Designing an antibody against a VOC domain-containing protein

How can an antibody grip a surface that is partly charged and partly greasy? The site on this target, a VOC domain-containing protein from Actinomycetes, is a short helix with neighboring loops, where arginine, lysine and glutamate lie close to tryptophan, valine and proline. Covering nonpolar groups is generally favorable, but covering a charge is costly unless a partner replaces the water it loses.

The target sequence is: MAGGRDPRTRLDALARRRQRMTVRGIDHVGVTVPDLDAATEFFARAFGAEVLYDTLPRAHGPKGGWATERRLGVPQGTAEVAVRMLRLPNGPGIELFEFSGPRQGGAALPCDLGWQHVALYVDDLDEALRMVMEAGGVWLSEPVPLPGPEAGERNRFAYCRTPWGGTVELLTYPDAQPYEKETDQRRWRP

The starting binder, an antibody Fv, is: VH: EVQLVESGGGLVQPGGSLRLSCVASGFISRNYNVNWVRQAPGKGLEWLSYIWRDGNLIYYADSVKGRFTISRDNAKNSMYLQMNSLRAEDTAVYYCVRDLGDYYDVDDDEERDSWGQGTLVTVSS VL: DIVMTQSPLSLPVTPGEPASISCRSSQSLEDDGIIYFDWYLQKPGQSPQLLIYLASNRDSGVPDRFSGSGSGTDFTLKISRVEAEDVGVYYCMQSLQPRTFGQGTRLEIK

Here is the predicted structure of the unmutated complex.
Amino acid sequence: MAGGRDPRTRLDALARRRQRMTVRGIDHVGVTVPDLDAATEFFARAFGAEVLYDTLPRAHGPKGGWATERRLGVPQGTAEVAVRMLRLPNGPGIELFEFSGPRQGGAALPCDLGWQHVALYVDDLDEALRMVMEAGGVWLSEPVPLPGPEAGERNRFAYCRTPWGGTVELLTYPDAQPYEKETDQRRWRP
Amino acid sequence: EVQLVESGGGLVQPGGSLRLSCVASGFISRNYNVNWVRQAPGKGLEWLSYIWRDGNLIYYADSVKGRFTISRDNAKNSMYLQMNSLRAEDTAVYYCVRDLGDYYDVDDDEERDSWGQGTLVTVSS
Amino acid sequence: DIVMTQSPLSLPVTPGEPASISCRSSQSLEDDGIIYFDWYLQKPGQSPQLLIYLASNRDSGVPDRFSGSGSGTDFTLKISRVEAEDVGVYYCMQSLQPRTFGQGTRLEIK
Repeated sequence: MAGGRDPRTRLDALARRRQRMTVRGIDHVGVTVPDLDAATEFFARAFGAEVLYDTLPRAHGPKGGWATERRLGVPQGTAEVAVRMLRLPNGPGIELFEFSGPRQGGAALPCDLGWQHVALYVDDLDEALRMVMEAGGVWLSEPVPLPGPEAGERNRFAYCRTPWGGTVELLTYPDAQPYEKETDQRRWRP
Repeated sequence: EVQLVESGGGLVQPGGSLRLSCVASGFISRNYNVNWVRQAPGKGLEWLSYIWRDGNLIYYADSVKGRFTISRDNAKNSMYLQMNSLRAEDTAVYYCVRDLGDYYDVDDDEERDSWGQGTLVTVSS
Repeated sequence: DIVMTQSPLSLPVTPGEPASISCRSSQSLEDDGIIYFDWYLQKPGQSPQLLIYLASNRDSGVPDRFSGSGSGTDFTLKISRVEAEDVGVYYCMQSLQPRTFGQGTRLEIK
């Protein structure tokens, strides 16, 4: 009986889907960087990013104080130095933040709790990795097969690091993926 | 309506310690921040401390930094102010204050701030 | 610290007449279009209660005879028709920096 769909369960799923439609997707990803201008250069050279706009231009001076600290949940004495929205050729934006202040940790390792990485879809994985290296990033591994439900003869991925230690996955999956046989849902594709 | 009740005040000698408690009751519909504010007899209001709704962001006024410690136990809807190295100038009524944040949705009928009745602390020989 | 200066410090008023209280801050309280300024009332024998938040918004349950205005460094609380229940001490407060209060304005019935 576990395999059959109850009509009431189907109706419940549709209701929950409509309830969840208040979220339409990822609008952007925020990234804290040590130098906003250098990070902009890296994203431009490695991934073809372009500046969309500055929310806080560096020339306006740092924005800090009690209200800023409470709004952002940052330690006392922390200020925003510059904030910039980047766009990629497709997909969500990347919002860069540069802070100053008494407390700032280094880049998290992938095993630390929190957002672990961002994945970028590329057509040519070898070329994308070369562009990352030329822009000042670091390969963590050679391209390897995507695992299990994502597997395919040409489906590959690799991790790399930005110059400040952020983890980025580069991947490509031109072949059909096994998970597609198990569900009608499909991954968002750029 | 949310009600706040402070307790733990009293007479204490200079150099002594007290722990103030504040318990929130009633319908609590959302996360809230906690402040401690004091009022010396016949004087105005002095903000002392602030703790964020999840407990991770804490502030102290310079007059109490290093001597007072704010904390909270969200499971019990309880808030605390540990006061050490008390001085005569700490004599005041102490209020706990619940606030919902810097923004307020005009369609929300819940009060932005809630204050307790206060608890008197007297620091005297 | 941001200094908040109220005027007048004592305000005797005849019931039914309007009242006005001013507050000046030592620096602008505006950041990103938000004005970090509130008004509080402490009635005799009671704890303070919020009246006006973000310069001009009445808190839940506050009568519409109370209105707040101002921007930058200059703020005003107006009571269009004072009632006996309005007696108490009025405080302005800023929250752009760690909170500070004005000295208070004692409103009394003549």

Binder residues are marked heavy or light and numbered sequentially along each chain, not by an antibody numbering scheme. All structures and binding effects described here are computed, and none is measured. Each mutant is made from the running best and compared with it. The starting design, which the prediction cannot place reliably on the target, holds that role first.

1. What happens when light D31W in CDR-L1 is paired with light L96F in CDR-L3? Prediction: Computed binding goes down. The mutations trade a negative charge and a branched side chain for aromatic rings. Neither the start nor the mutant has a trustworthy placement, so no contacts can explain the loss. The start remains the running best.

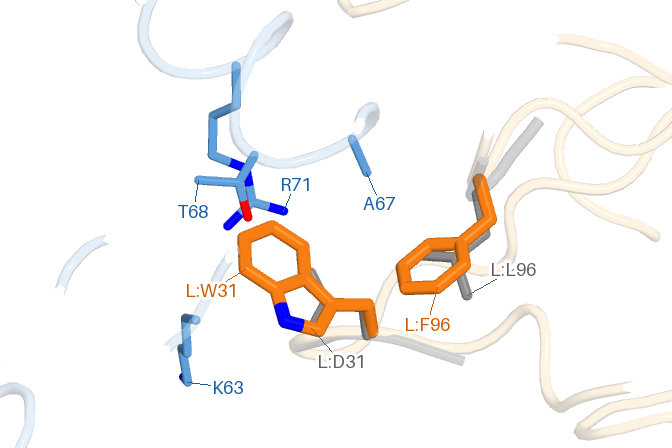
Light D31W and L96F are shown with target K63, A67, T68 and R71, with old side chains in gray, new ones in orange and target residues in blue. Only one of the repeated predictions is pictured each time, with dashes for its possible hydrogen bonds; the description keeps to bonds found in a majority of the models.

2. How does the design respond to heavy Y50K in CDR-H2 together with light D31S? Prediction: The pair is predicted to weaken binding. Removing an acid and replacing a ring with lysine makes the binder more positive, which might suit a site bearing lysine and arginine poorly. That is only an inference, since the binding mode is still unresolved. Neither mutation is kept.

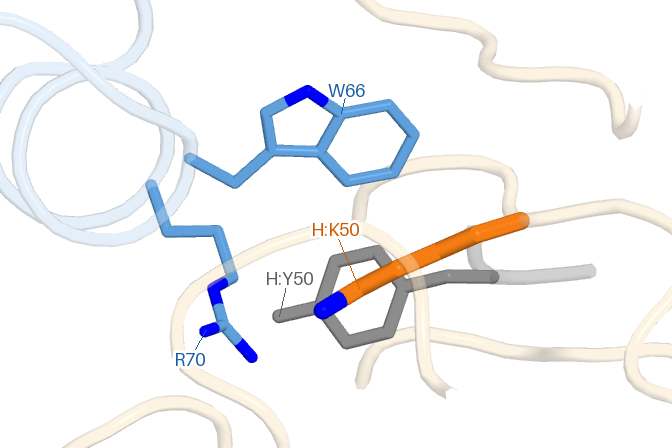
Heavy Y50K is shown with target W66 and R70.

3. What is the effect of heavy D102Q in CDR-H3, combined with light L96F? Prediction: Computed binding falls. Glutamine keeps heavy position 102 polar but removes its charge, while phenylalanine adds bulk to CDR-L3. L96F has now appeared in two weaker mutants, but never alone, and there is no dependable structure to show which change matters. The start is retained.

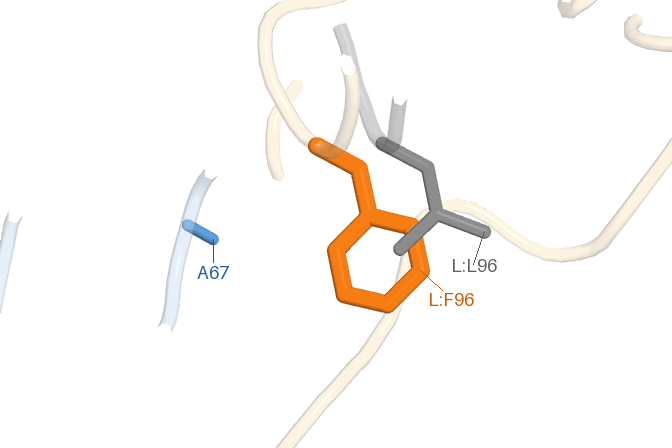
Light L96F is shown with target A67.

4. What follows from light D31Y and light D32Y, side by side in CDR-L1? Prediction: These mutations are expected to weaken binding. Tyrosine can both pack and hydrogen bond, but the exchange strips adjacent negative charges from the loop. The antibody's position remains too uncertain for a structural explanation, and both aspartates stay.

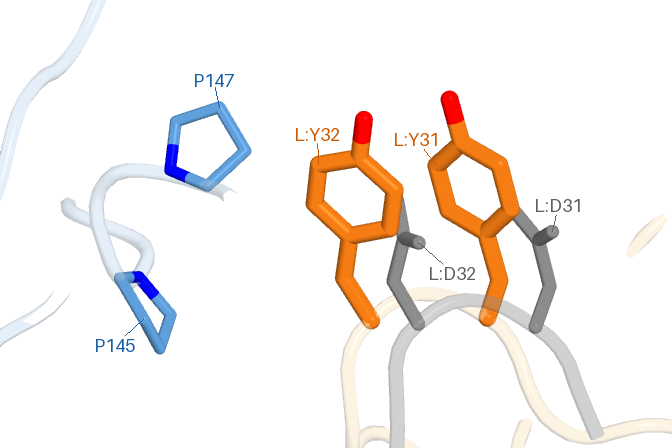
Light D31Y and D32Y are shown near target P145 and P147, with the old binder laid onto the new pose.

5. How does a mutant with heavy Y59W in CDR-H2 and heavy D107E in CDR-H3 fare? Prediction: Computed binding goes up sharply. A credible complex now emerges, in which heavy W59 rests against target W66, E69 and Q76 and hydrogen bonds to E69. Tryptophan offers a broad nonpolar face and an NH donor, a reasonable match for an aromatic residue beside an acid. Heavy E107 makes no lasting contact with the target, so W59 is the likelier cause, although the two are not tested separately. This mutant becomes the running best.

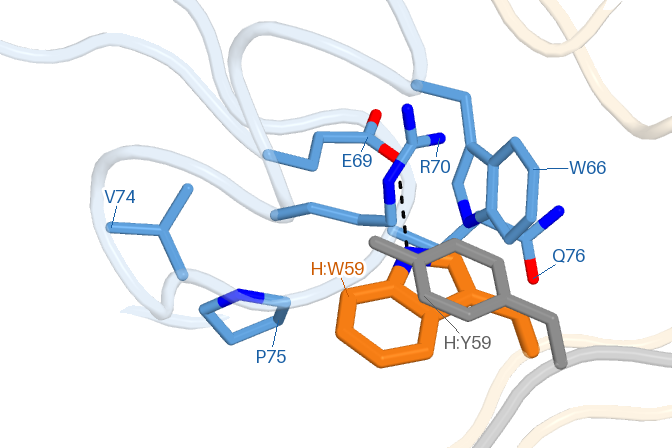
Heavy Y59W is shown with target W66, E69, R70, V74, P75 and Q76.

6. What do heavy E111I in CDR-H3 and light L96V in CDR-L3 do? Prediction: Together they are predicted to strengthen binding. Heavy position 111 has no persistent target contact before or after. Light L96 hydrogen bonds from its backbone to the backbones of target W66 and A67, and V96 retains the link to A67. Elsewhere, light D32 begins to pack against target R71. The smaller valine may let the light chain settle differently, but the contacts do not clearly account for the gain. Both mutations are carried forward.

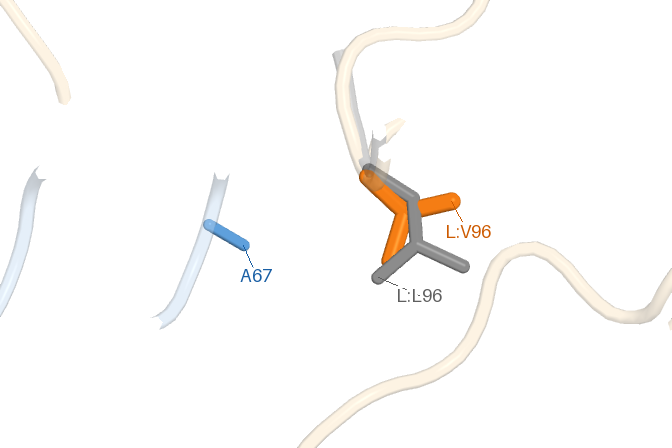
Light L96V is shown with target A67.

7. What is the result of making heavy Y50F and heavy W59A, both in CDR-H2? Prediction: Computed binding drops steeply. In the running best, heavy Y50 lies against target W66 and R70, while heavy W59 covers W66, E69 and Q76 and hydrogen bonds to E69. The mutant can no longer be placed with confidence. Losing a whole indole ring is probably more disruptive than losing a hydroxyl, but the pair does not separate those effects. The running best is unchanged.

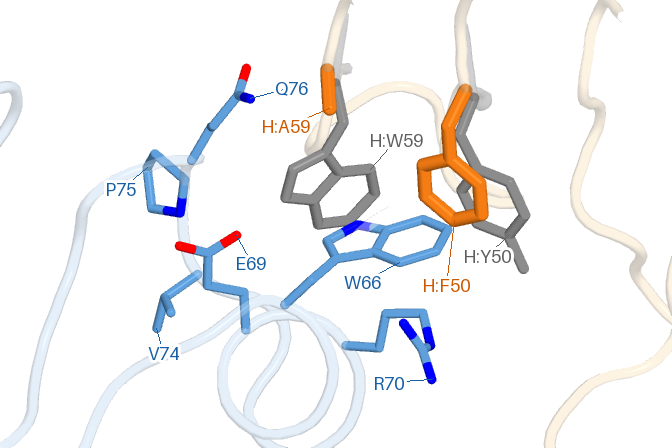
Heavy W59A and Y50F are shown with target W66, E69, R70, V74, P75 and Q76, with the mutant laid onto the earlier design's pose.

8. What happens with heavy W59Y, which restores the starting residue, plus heavy D113S in CDR-H3? Prediction: This combination is predicted to weaken binding greatly. Tyrosine still touches target W66, E69 and Q76, but the hydrogen bond to E69 disappears. Nearby, heavy W52 leaves target R70, heavy L57 leaves P75, and the backbone of heavy Y60 loses its hydrogen bond to Q76. Heavy position 113 has no stable target contact in either form. The pattern suggests that the larger ring helps seat its neighbors, though an indirect effect of D113S is possible. Both changes are discarded.

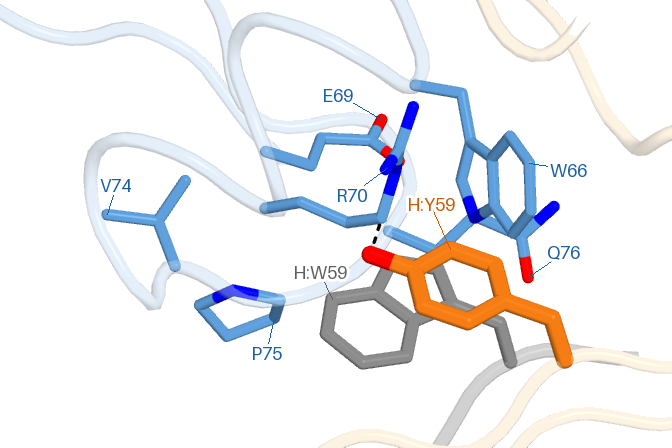
Heavy W59Y is shown with target W66, E69, R70, V74, P75 and Q76.

9. How do light D31Q in CDR-L1 and light P98I in CDR-L3 affect the design? Prediction: Computed binding goes down. Light D31 forms salt bridges with target K63 and R71, whereas the neutral glutamine hydrogen bonds to T68 instead. Light I98 packs against target W66, as the proline does. Light S95 gains contact with W66, and light D32 stops packing on R71. The loss could reflect the missing charge, the removal of a proline that constrains CDR-L3, or both. The mutant is set aside.

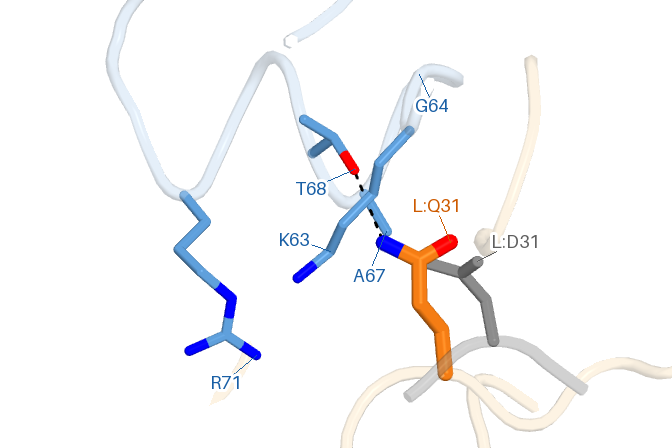
Light D31Q is shown with target K63, G64, A67, T68 and R71.

10. What comes of light D31A together with light S95T in CDR-L3? Prediction: Computed binding stays about level. Alanine gives up the salt bridges to target K63 and R71, and light D32 again loses its packing on R71. Light T95 keeps the serine's backbone hydrogen bond to target R70 and also packs against W66. Either that packing offsets the loss or the charge at light position 31 matters less than its contacts suggest, so charge alone is an uncertain explanation for mutant 9. The running best stays as it is.

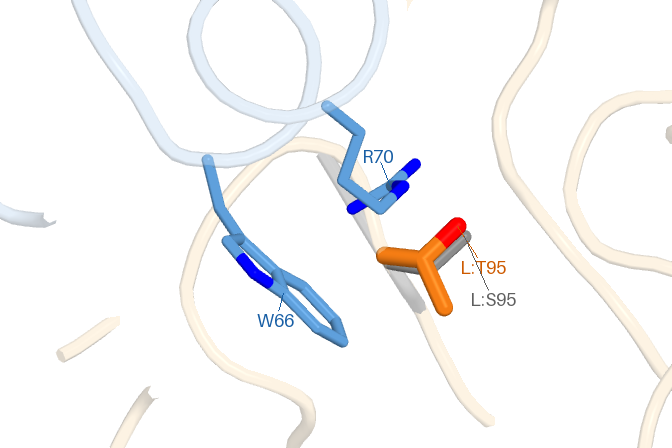
Light S95T is shown with target W66 and R70.

11. What is the outcome of heavy L57F in CDR-H2 with light D32G in CDR-L1? Prediction: The mutations are expected to weaken binding. Heavy F57 covers the same target loop residues as the leucine, G73, V74 and P75, so the ring finds no new partner. Glycine at light position 32 loses the aspartate's salt bridges to target K63 and R71 and its packing on R71, and may loosen the loop. Light S95 gains contact with target W66. D32G is the more evident suspect, although a poorer fit for phenylalanine cannot be excluded. Neither is adopted.

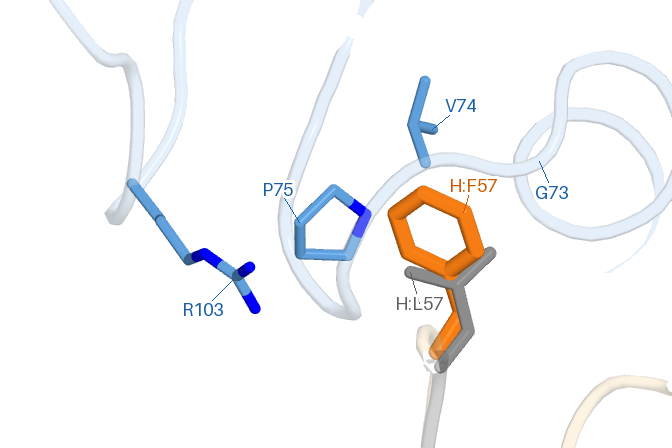
Heavy L57F is shown with target G73, V74, P75 and R103.

12. How does heavy W52N in CDR-H2 perform alongside heavy W59Y? Prediction: Computed binding goes down by a wide margin. Heavy W52 packs against target R70, a favorable type of pairing between a ring and an arginine, but asparagine makes no lasting contact. The antibody shifts, heavy L57 comes away from target V74 and P75, and heavy Y60 loses its backbone hydrogen bond to Q76. Heavy Y59 still touches W66, E69 and Q76, and this time it keeps the hydrogen bond to E69. That bond is therefore not enough on its own, and ring size may matter more. Both tryptophans are retained.

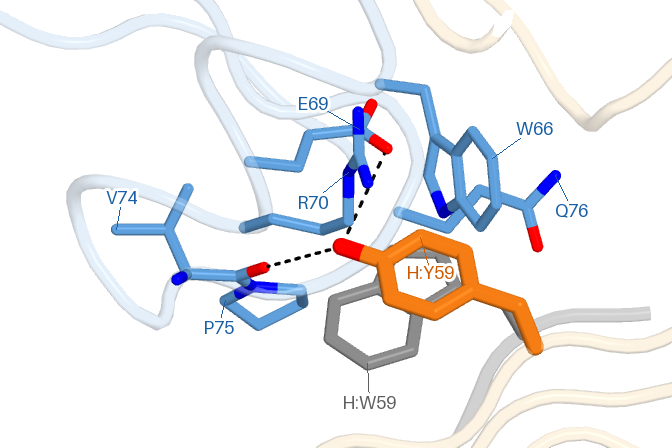
Heavy W59Y is shown with target W66, E69, R70, V74, P75 and Q76.

13. What happens when light D32E in CDR-L1 accompanies light R99A in CDR-L3? Prediction: Computed binding goes up. Light E32 keeps the salt bridge to target K63 and packs along both K63 and R71, though the aspartate's salt bridge to R71 is lost. Light R99 packs against target W66, whereas alanine only grazes it, and light S95 now makes contact there. The longer acid may fit the basic side chains better, and removing arginine may ease repulsion from the positive site. Neither can be credited alone, and both enter the running best.

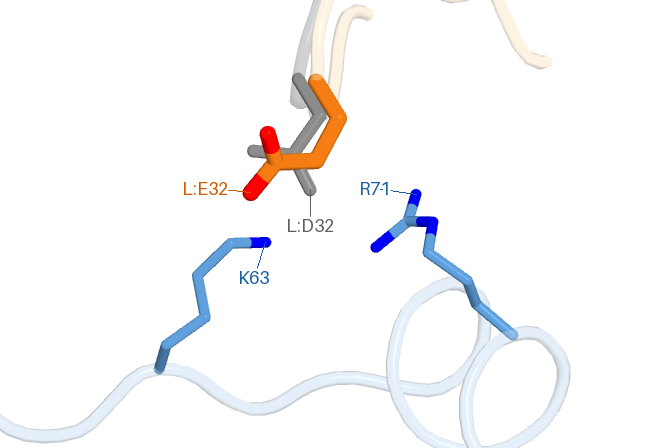
Light D32E is shown with target K63 and R71.

14. What is the effect of heavy W52D combined with light S95V? Prediction: This pair is predicted to weaken binding. Although aspartate could in principle pair with arginine, heavy D52 makes no steady contact, and the tryptophan's packing on target R70 is gone. Heavy D102 also loses its salt bridge to R70. Light V95 preserves the serine's packing on target W66 and backbone hydrogen bond to R70, while light D31 gains contact with A67. As with asparagine, a small polar residue at heavy position 52 appears to be a poor substitute for the ring. The mutant is not kept.

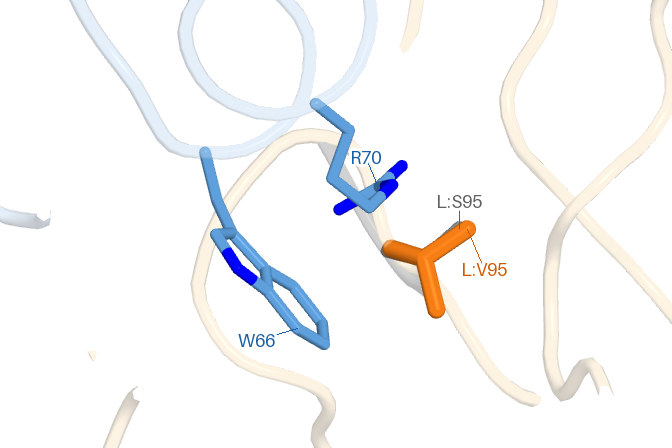
Light S95V is shown with target W66 and R70.

The best design overall is mutant 13, which carries heavy Y59W, D107E and E111I and light D32E, L96V and R99A. Its computed binding is far stronger than that of the start, and its predicted interface is moderately confident.

Its sequence is: VH: EVQLVESGGGLVQPGGSLRLSCVASGFISRNYNVNWVRQAPGKGLEWLSYIWRDGNLIWYADSVKGRFTISRDNAKNSMYLQMNSLRAEDTAVYYCVRDLGDYYDVEDDEIRDSWGQGTLVTVSS VL: DIVMTQSPLSLPVTPGEPASISCRSSQSLEDEGIIYFDWYLQKPGQSPQLLIYLASNRDSGVPDRFSGSGSGTDFTLKISRVEAEDVGVYYCMQSVQPATFGQGTRLEIK

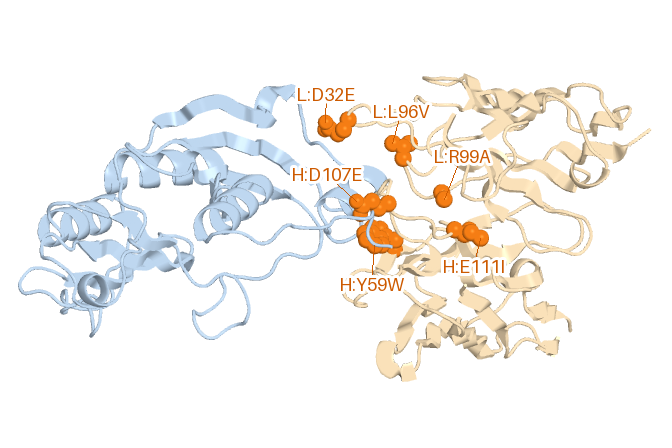
The whole final complex is shown with the target in pale blue, the binder in pale orange and the side chains that differ from the start as orange spheres.

For this target, the predictions favor aromatic side chains around its W66 and R70. Tryptophan at heavy position 59 has the strongest support, since every mutant that replaces it suffers a large predicted loss, though always with a second mutation present. Heavy W47 and Y50 also pack on target W66, and R70 meets the ring of heavy W52 and the charge of heavy D102. Leucine at heavy position 57 suffices for the target's G73 to P75 loop, and the heavy Y60 backbone bonds to Q76.

On the light chain, the predictions favor acids facing target K63 and R71, with better evidence for position 32 than for 31. Light Y36 packs on target A67 and hydrogen bonds to R71. Light S95 and V96 hold the target helix through backbone hydrogen bonds, and modest side chains serve there, as alanine does at light position 99. The changes to avoid, judging from paired mutations, are a smaller residue at heavy 59, a small polar one at heavy 52, glycine at light 32 and, more tentatively, bulky aromatics at light 31, 32 or 96.